# A nanobody against ribosomal protein L7

How does a protein grip a surface where greasy side chains, charged groups and bare backbone sit side by side? Covering the first releases water favorably, but burying the others costs hydrogen bonds that must be replaced. That was the problem posed by this site on 50S ribosomal protein L7 from Acholeplasmataceae. All structures and binding effects here were model predictions, and experiments might show otherwise.

The target sequence: MKRLKDTCSPLNLGLAYRAKKLVHGTENSLTAIKSKQATLVIIAADASANTIKKITDKAQFYQIDYLIGFETKILSKAIGKSNIKVVSLLDEGFKKMFI

The starting nanobody, numbered sequentially rather than by an antibody scheme: DVQLVESGGGLVQPGGSLRLSCAASGRPVSSGATGWFRQAPGKAREFVVAILPSGITLDAVSLEGRFTISRDNAKNTVYLQINSLRPEDTAVYYCASGGNSLTNVPGGQIGLDYWGQGTLVTVSS

At the outset, the binder's CDR3 loop hydrogen-bonded to the strand backbone at target Tyr66 and Ile68. CDR2 touched target Ala49 and Ile68, while framework Val61 lay against the helix at target Asp57 and Gln60. Each mutant was built on the best design so far, the baseline, and compared with it.

## CDR2 between helix and strand

Modeling suggested that, upon L58F, the binder lost affinity for the target. Binder Leu58 had only grazed target Ile52, Thr56, Tyr66 and Ile68, and with phenylalanine no reliable pose emerged. Perhaps the rigid ring was too bulky for that junction.

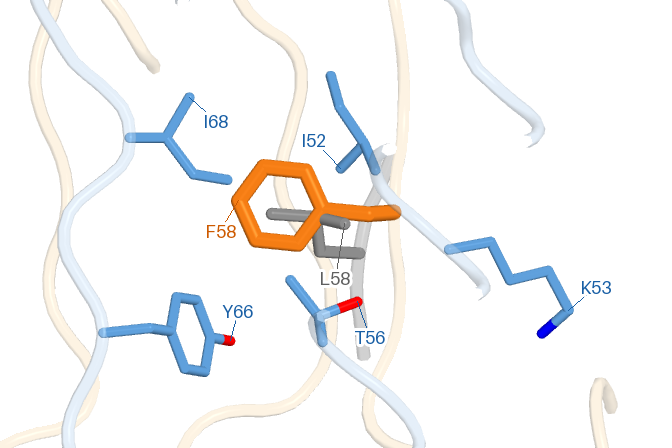
L58F near target Ile52, Thr56, Tyr66 and Ile68, with the old side chain gray, the new one orange and target residues blue. Throughout, dashed lines are the polar contacts of just the one model drawn; a bond that most other predictions lack is treated as absent in the text.

## CDR3 along the strand

Next came T103L/N104W/G111W/Y114W, and predicted affinity was maintained. Binder Leu103 spread over target Lys2, Arg3, Leu67 and Ile99 but gave up threonine's hydrogen bond. Trp104 lay against target Gln60, Ile64 and Tyr66, and Trp111 covered the target's N-terminus. The pose shifted and binder Val61 let go of target Gln60, so gains and losses may have canceled.

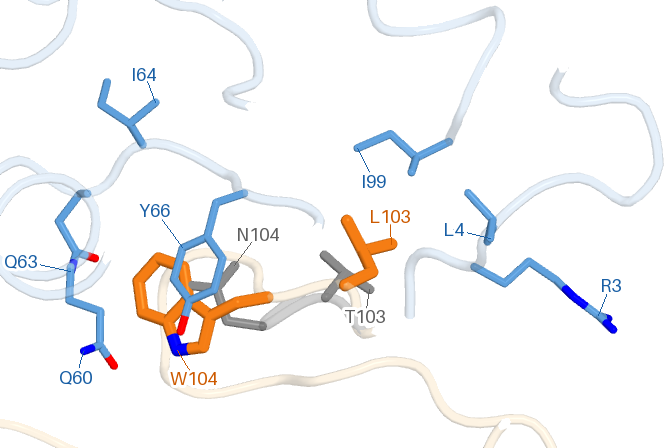
N104W and T103L with target Arg3, Gln60, Ile64, Tyr66 and Ile99.

For S101M/N104L, the model returned essentially unaltered binding. Where serine had scarcely reached, binder Met101 settled against target Leu4, Cys8, Gly69 and Phe70. But binder positions 103 and 104 both lost their hydrogen bonds to the backbone of target Tyr66, plausibly offsetting that nonpolar cover.

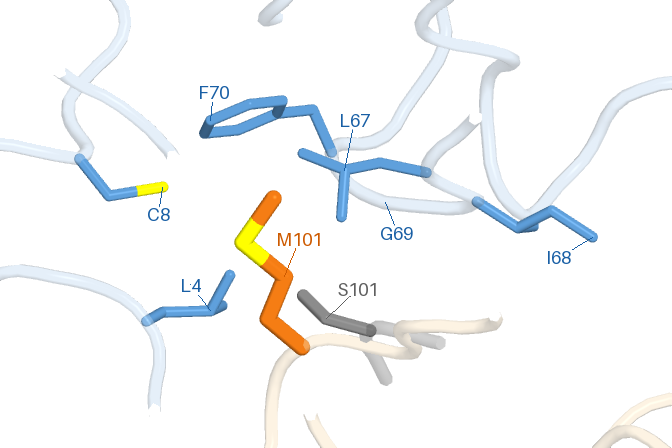
S101M beside target Leu4, Cys8, Gly69 and Phe70.

With N104V/Y114M, binding was expected to fall below the baseline. Valine could not reproduce the side-chain hydrogen bond from binder Asn104 to target Tyr66, though leucine's failure to do so had just been tolerated. Binder Tyr114 had only brushed target Met1. Without a dependable pose, the cause remained open.

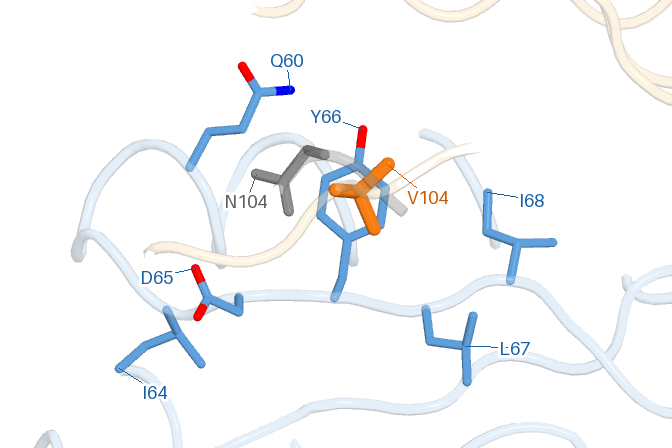
N104V laid onto the earlier design's pose, near target Asp65, Tyr66 and Leu67.

The G111A mutant's computed affinity was seemingly lower too. Binder Gly111 had made no lasting contact, and the alanine version could not be placed with confidence. The contacts did not explain this, especially as tryptophan had been accommodated there alongside other changes.

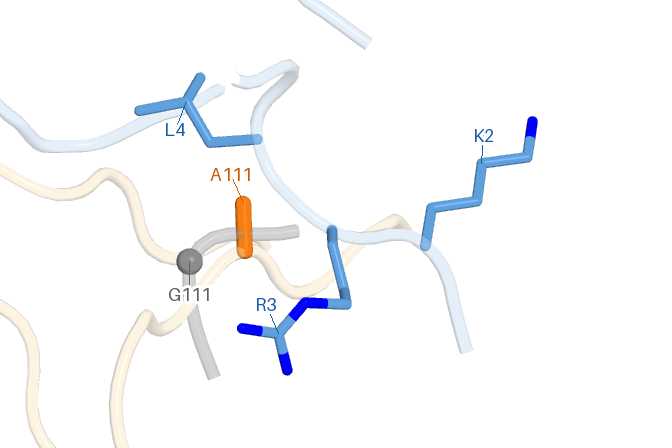
G111A near target Lys2, Arg3 and Leu4.

T103E/N104I/I110Y/Y114R gave a worse predicted binder, with no trustworthy pose. It replaced both binder side chains that had hydrogen-bonded to target Tyr66. A carboxylate beside target Leu67 could have been costly to bury, as could placing arginine near the basic N-terminus, but no change was tested alone.

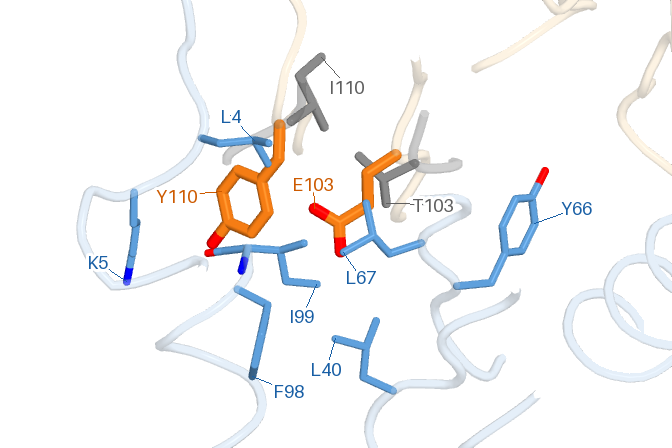
I110Y and T103E laid onto the earlier design's pose, with target Leu4, Tyr66, Leu67 and Ile99.

Upon S101P/T103V/N104I/P106W, modeling suggested a gain in affinity, and this became the baseline. The loop slid along the strand. Binder Val103 took over from Leu102 in pairing with the backbone of target Ile68, and binder Val105 paired with target Tyr66. Ile104 now faced target Leu4, Leu67 and Ile99, while Trp106 covered target Lys2, Asp65 and Ile99. Pro101 made little contact.

Valine and isoleucine favor extended backbones, so I read this as better strand pairing supported by nonpolar packing. Yet N104I had also appeared in the previous mutant, so the credit belonged to the combination.

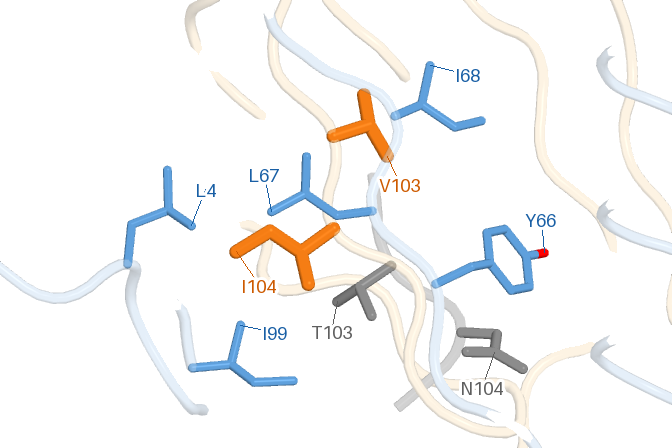
N104I and T103V, with the old binder laid onto the new pose, against target Leu4, Tyr66, Leu67, Ile68 and Ile99.

We then came to V105M, where computed affinity held steady. Binder Val105 had both paired with target Tyr66 and rested against it, whereas methionine merely skimmed target Asp65. The contacts did not reveal why that loss cost so little, and valine stayed.

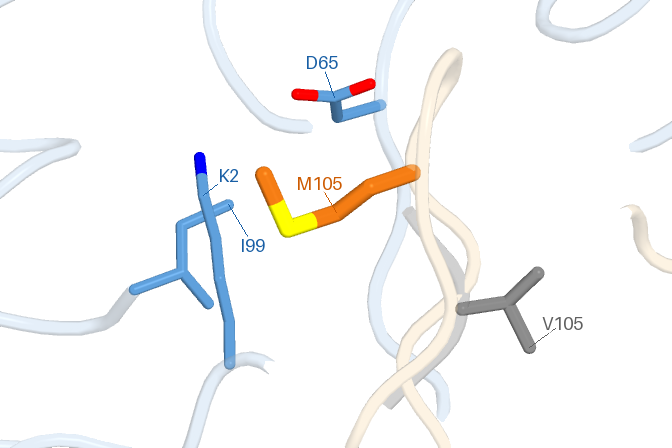
V105M, with the old binder laid onto the new pose, near target Lys2, Asp65 and Ile99.

The model's verdict on D59G/I104R/G107D/I110M was impaired binding, with no settled pose. Binder Asp59 had formed a salt bridge with target Lys53, though close to the like-charged target Asp57. Arginine replaced the isoleucine on the nonpolar patch, and aspartate replaced the glycine whose backbone bonded to target Asp65. A buried charge or acid-to-acid repulsion could each have contributed.

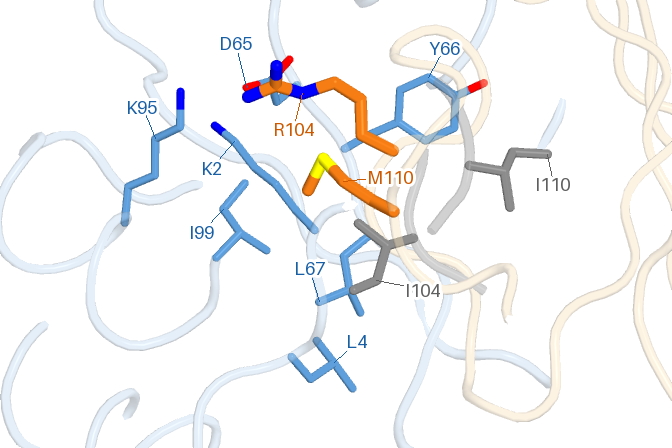
I104R and I110M laid onto the earlier design's pose, near target Lys2, Leu4, Leu67 and Ile99.

## Around the target's N-terminus

With G111Y/L112S, binding was expected to stay level with the baseline. Binder Tyr111 gained a footing on target Lys2 and Ile99, while Ser112 remained marginal. Elsewhere, binder Val103 traded its backbone bond to target Ile68 for packing, and Leu102 left target Leu4 and Gly69. Contact seemed to have been redistributed rather than improved.

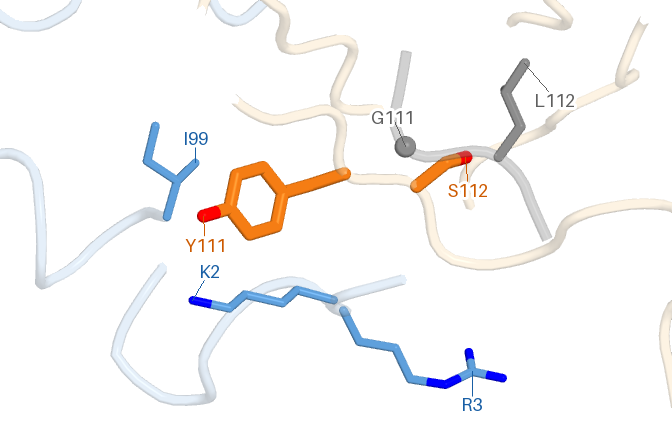
G111Y and L112S with target Lys2, Arg3 and Ile99.

For P28T/L112M, predicted affinity appeared higher, and both changes were kept. Binder position 28, in CDR1, stayed clear of the target, and Met112 grazed target Met1 just as leucine had. Binder Ile104 moved from target Leu67 toward Arg3, and Trp115 left target Met1. These small rearrangements offered no clear explanation.

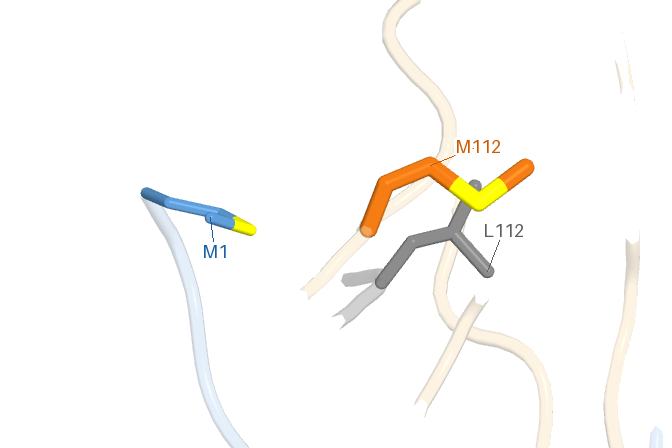
L112M beside target Met1.

I104E/V105G/G107N/D113G made a much worse predicted binder, for which no convincing pose was found. Binder Ile104 had touched target Leu4 and Ile99, Val105 and Gly107 had bonded to target Tyr66 and Asp65, and Asp113 had formed a salt bridge with target Arg3. Charging a greasy position, loosening the strand and deleting an ion pair together was probably too much.

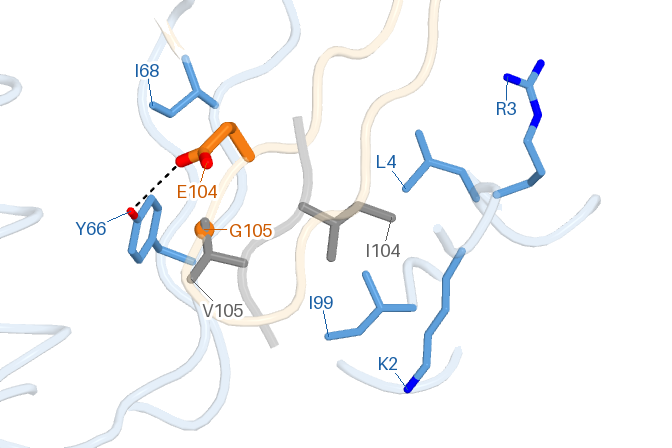
I104E and V105G with target Arg3, Leu4, Tyr66 and Ile99.

Modeling indicated that V103P/G111Q reduced affinity. Binder Pro103 touched target Leu67, but the backbone bond to target Ile68 disappeared, as did that between binder Val105 and target Tyr66. Proline has no amide hydrogen to donate, so it likely disrupted the pairing. New contacts, including binder Gln111 on target Met1, did not appear to compensate.

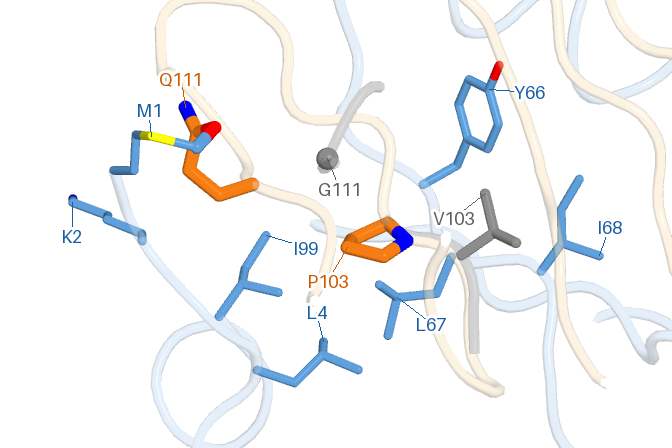
V103P and G111Q with target Met1, Tyr66, Leu67 and Ile68.

## The rim at Asp65 and the helix face

Then came W106L: predicted affinity improved, and leucine was carried forward. Binder Trp106 had rested on target Lys2 and Asp65, hydrogen-bonding to the latter. Leucine kept the packing and added target Ile99, although that hydrogen bond vanished and binder Leu52 and Val61 lost contacts. This was a single change, and the compact aliphatic side chain presumably fitted the rim better.

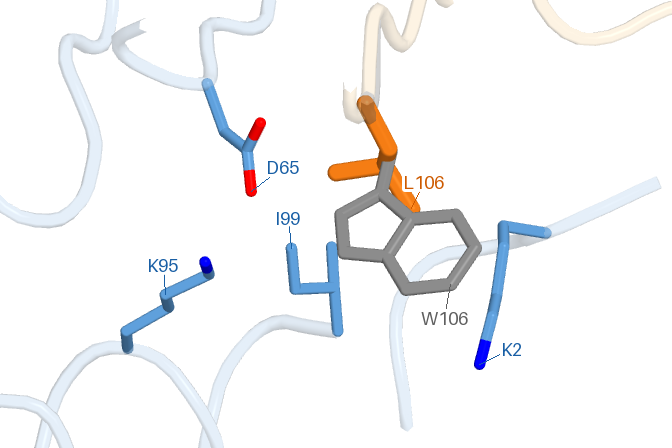
W106L among target Lys2, Asp65, Lys95 and Ile99.

For D59I/G111R, the model reported improved binding, giving a new baseline. Binder Ile59 surrendered the salt bridge to target Lys53 but kept its backbone bond to target Gln60. Binder Val61 regained its own bond to Gln60, and Leu102 reached target Cys8, while Leu106 left target Lys2. Arg111 hardly touched the target. Shedding an acid near target Asp57 may have helped, though the changes were not separated.

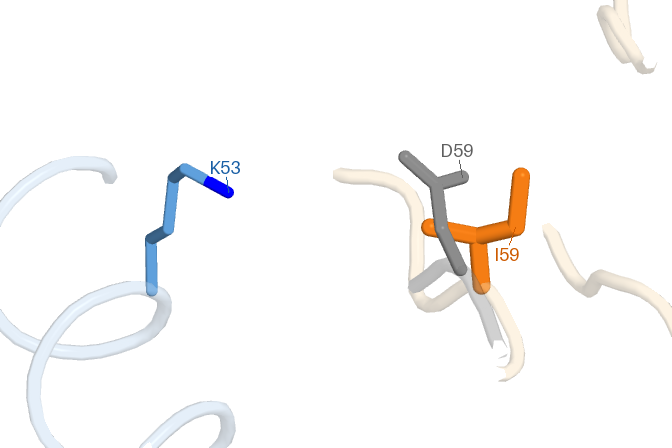
D59I near target Lys53.

With I56T/V105I, binding was expected to decrease. Binder Ile105 preserved valine's interactions with target Tyr66, whereas Thr56 kept target Ile52 but lost Ala49. That pointed tentatively to poorer nonpolar cover of the helix, which a new salt bridge from binder Glu64 to target Lys53 did not rescue.

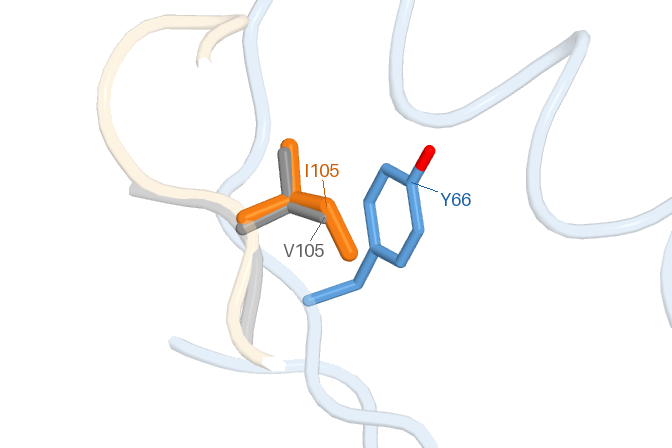
V105I against target Tyr66.

The L52M/I56L/V105L/L106F mutant's computed affinity appeared far lower. Binder Met52 met target Ile68, Leu56 kept the helix contacts, and Phe106 swung from target Ile99 onto the stretch from Gln60 to Tyr66. But the pose moved, binder Leu105 lost its pairing with target Tyr66, and Leu102 abandoned target Cys8, Gly69 and Phe70. Conservative-looking changes had apparently pulled the loop out of register.

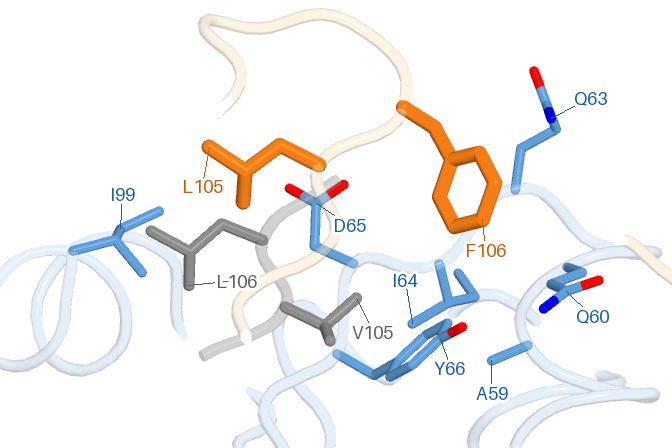
L106F and V105L, with the old binder laid onto the new pose, near target Gln60, Asp65, Tyr66 and Ile99.

R111L brought no real change in predicted binding. Binder Leu111 leaned on target Lys2, where arginine had only brushed target Arg3 and Leu4, and binder Leu102 lost target Cys8. Arginine stayed, though its charge seemed dispensable.

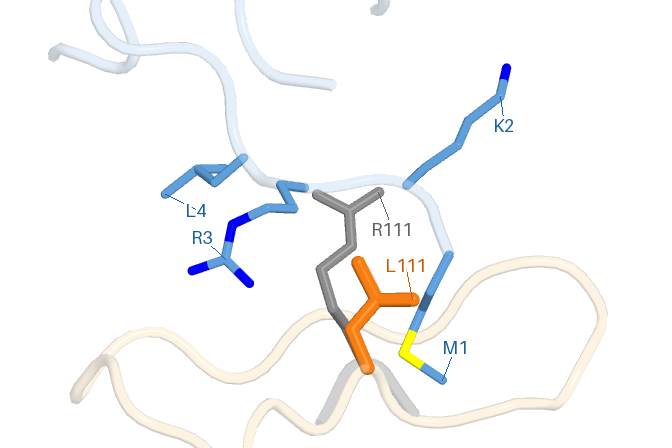
R111L with target Met1, Lys2, Arg3 and Leu4.

Modeling suggested that, upon I59T/G107P, the binder lost a great deal of affinity. The backbone bonds from binder positions 59 and 107 to target Gln60 and Asp65 both disappeared. The pose shifted, and binder Leu102 again left target Cys8, Gly69 and Phe70. Proline probably could not mimic glycine's backbone, although threonine may have shared the blame.

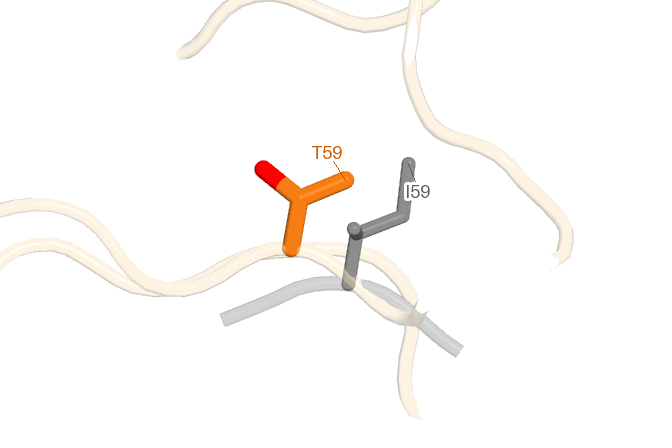
I59T, with no target residue close enough to be drawn.

## The whole interface

The best design was the baseline reached with D59I/G111R. Relative to the start it carried P28T/D59I/S101P/T103V/N104I/P106L/G111R/L112M, and it was predicted to bind far better, with a confidently modeled interface.

Its sequence: DVQLVESGGGLVQPGGSLRLSCAASGRTVSSGATGWFRQAPGKAREFVVAILPSGITLIAVSLEGRFTISRDNAKNTVYLQINSLRPEDTAVYYCASGGNPLVIVLGGQIRMDYWGQGTLVTVSS

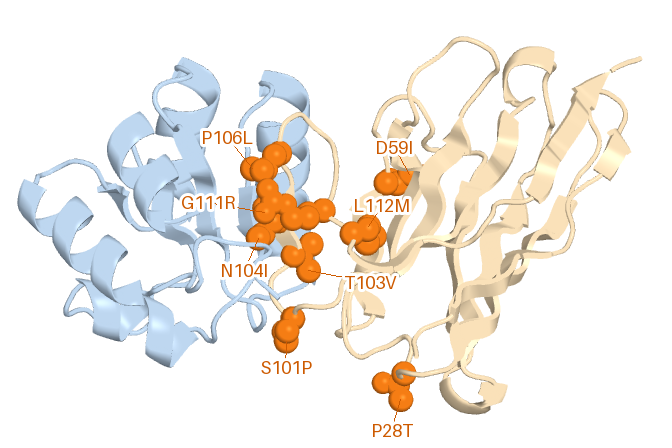
The final complex, with the target pale blue, the binder pale orange and side chains that differ from the start as orange spheres.

So what did this target want? The predictions favored a CDR3 paired with its strand, through binder Val103 to target Ile68 and Val105 to target Tyr66, with Gly107 bonding to target Asp65. Aliphatic side chains flanked that pairing: binder Leu102 on target Cys8, Gly69 and Phe70, Ile104 on target Leu4 and Leu67, and Leu106 on target Asp65 and Ile99. Binder Asp113 supplied a salt bridge to target Arg3.

On the helix side, they favored nonpolar residues, with binder Ile56 on target Ala49 and Ile52, and Leu58 on target Thr56 and Ile68. The backbones of binder Ile59 and Val61 held target Gln60.

They disfavored phenylalanine at binder position 58 and, in the final register, preferred leucine to tryptophan at 106. Mutants with a charge at 104, proline at 103, or any replacement of Gly107 also fared worse, though always alongside other changes. Neither extra bulk at 111 nor a salt bridge to target Lys53 reliably helped. Above all, the predictions favored nonpolar packing that left the backbone pairing in register.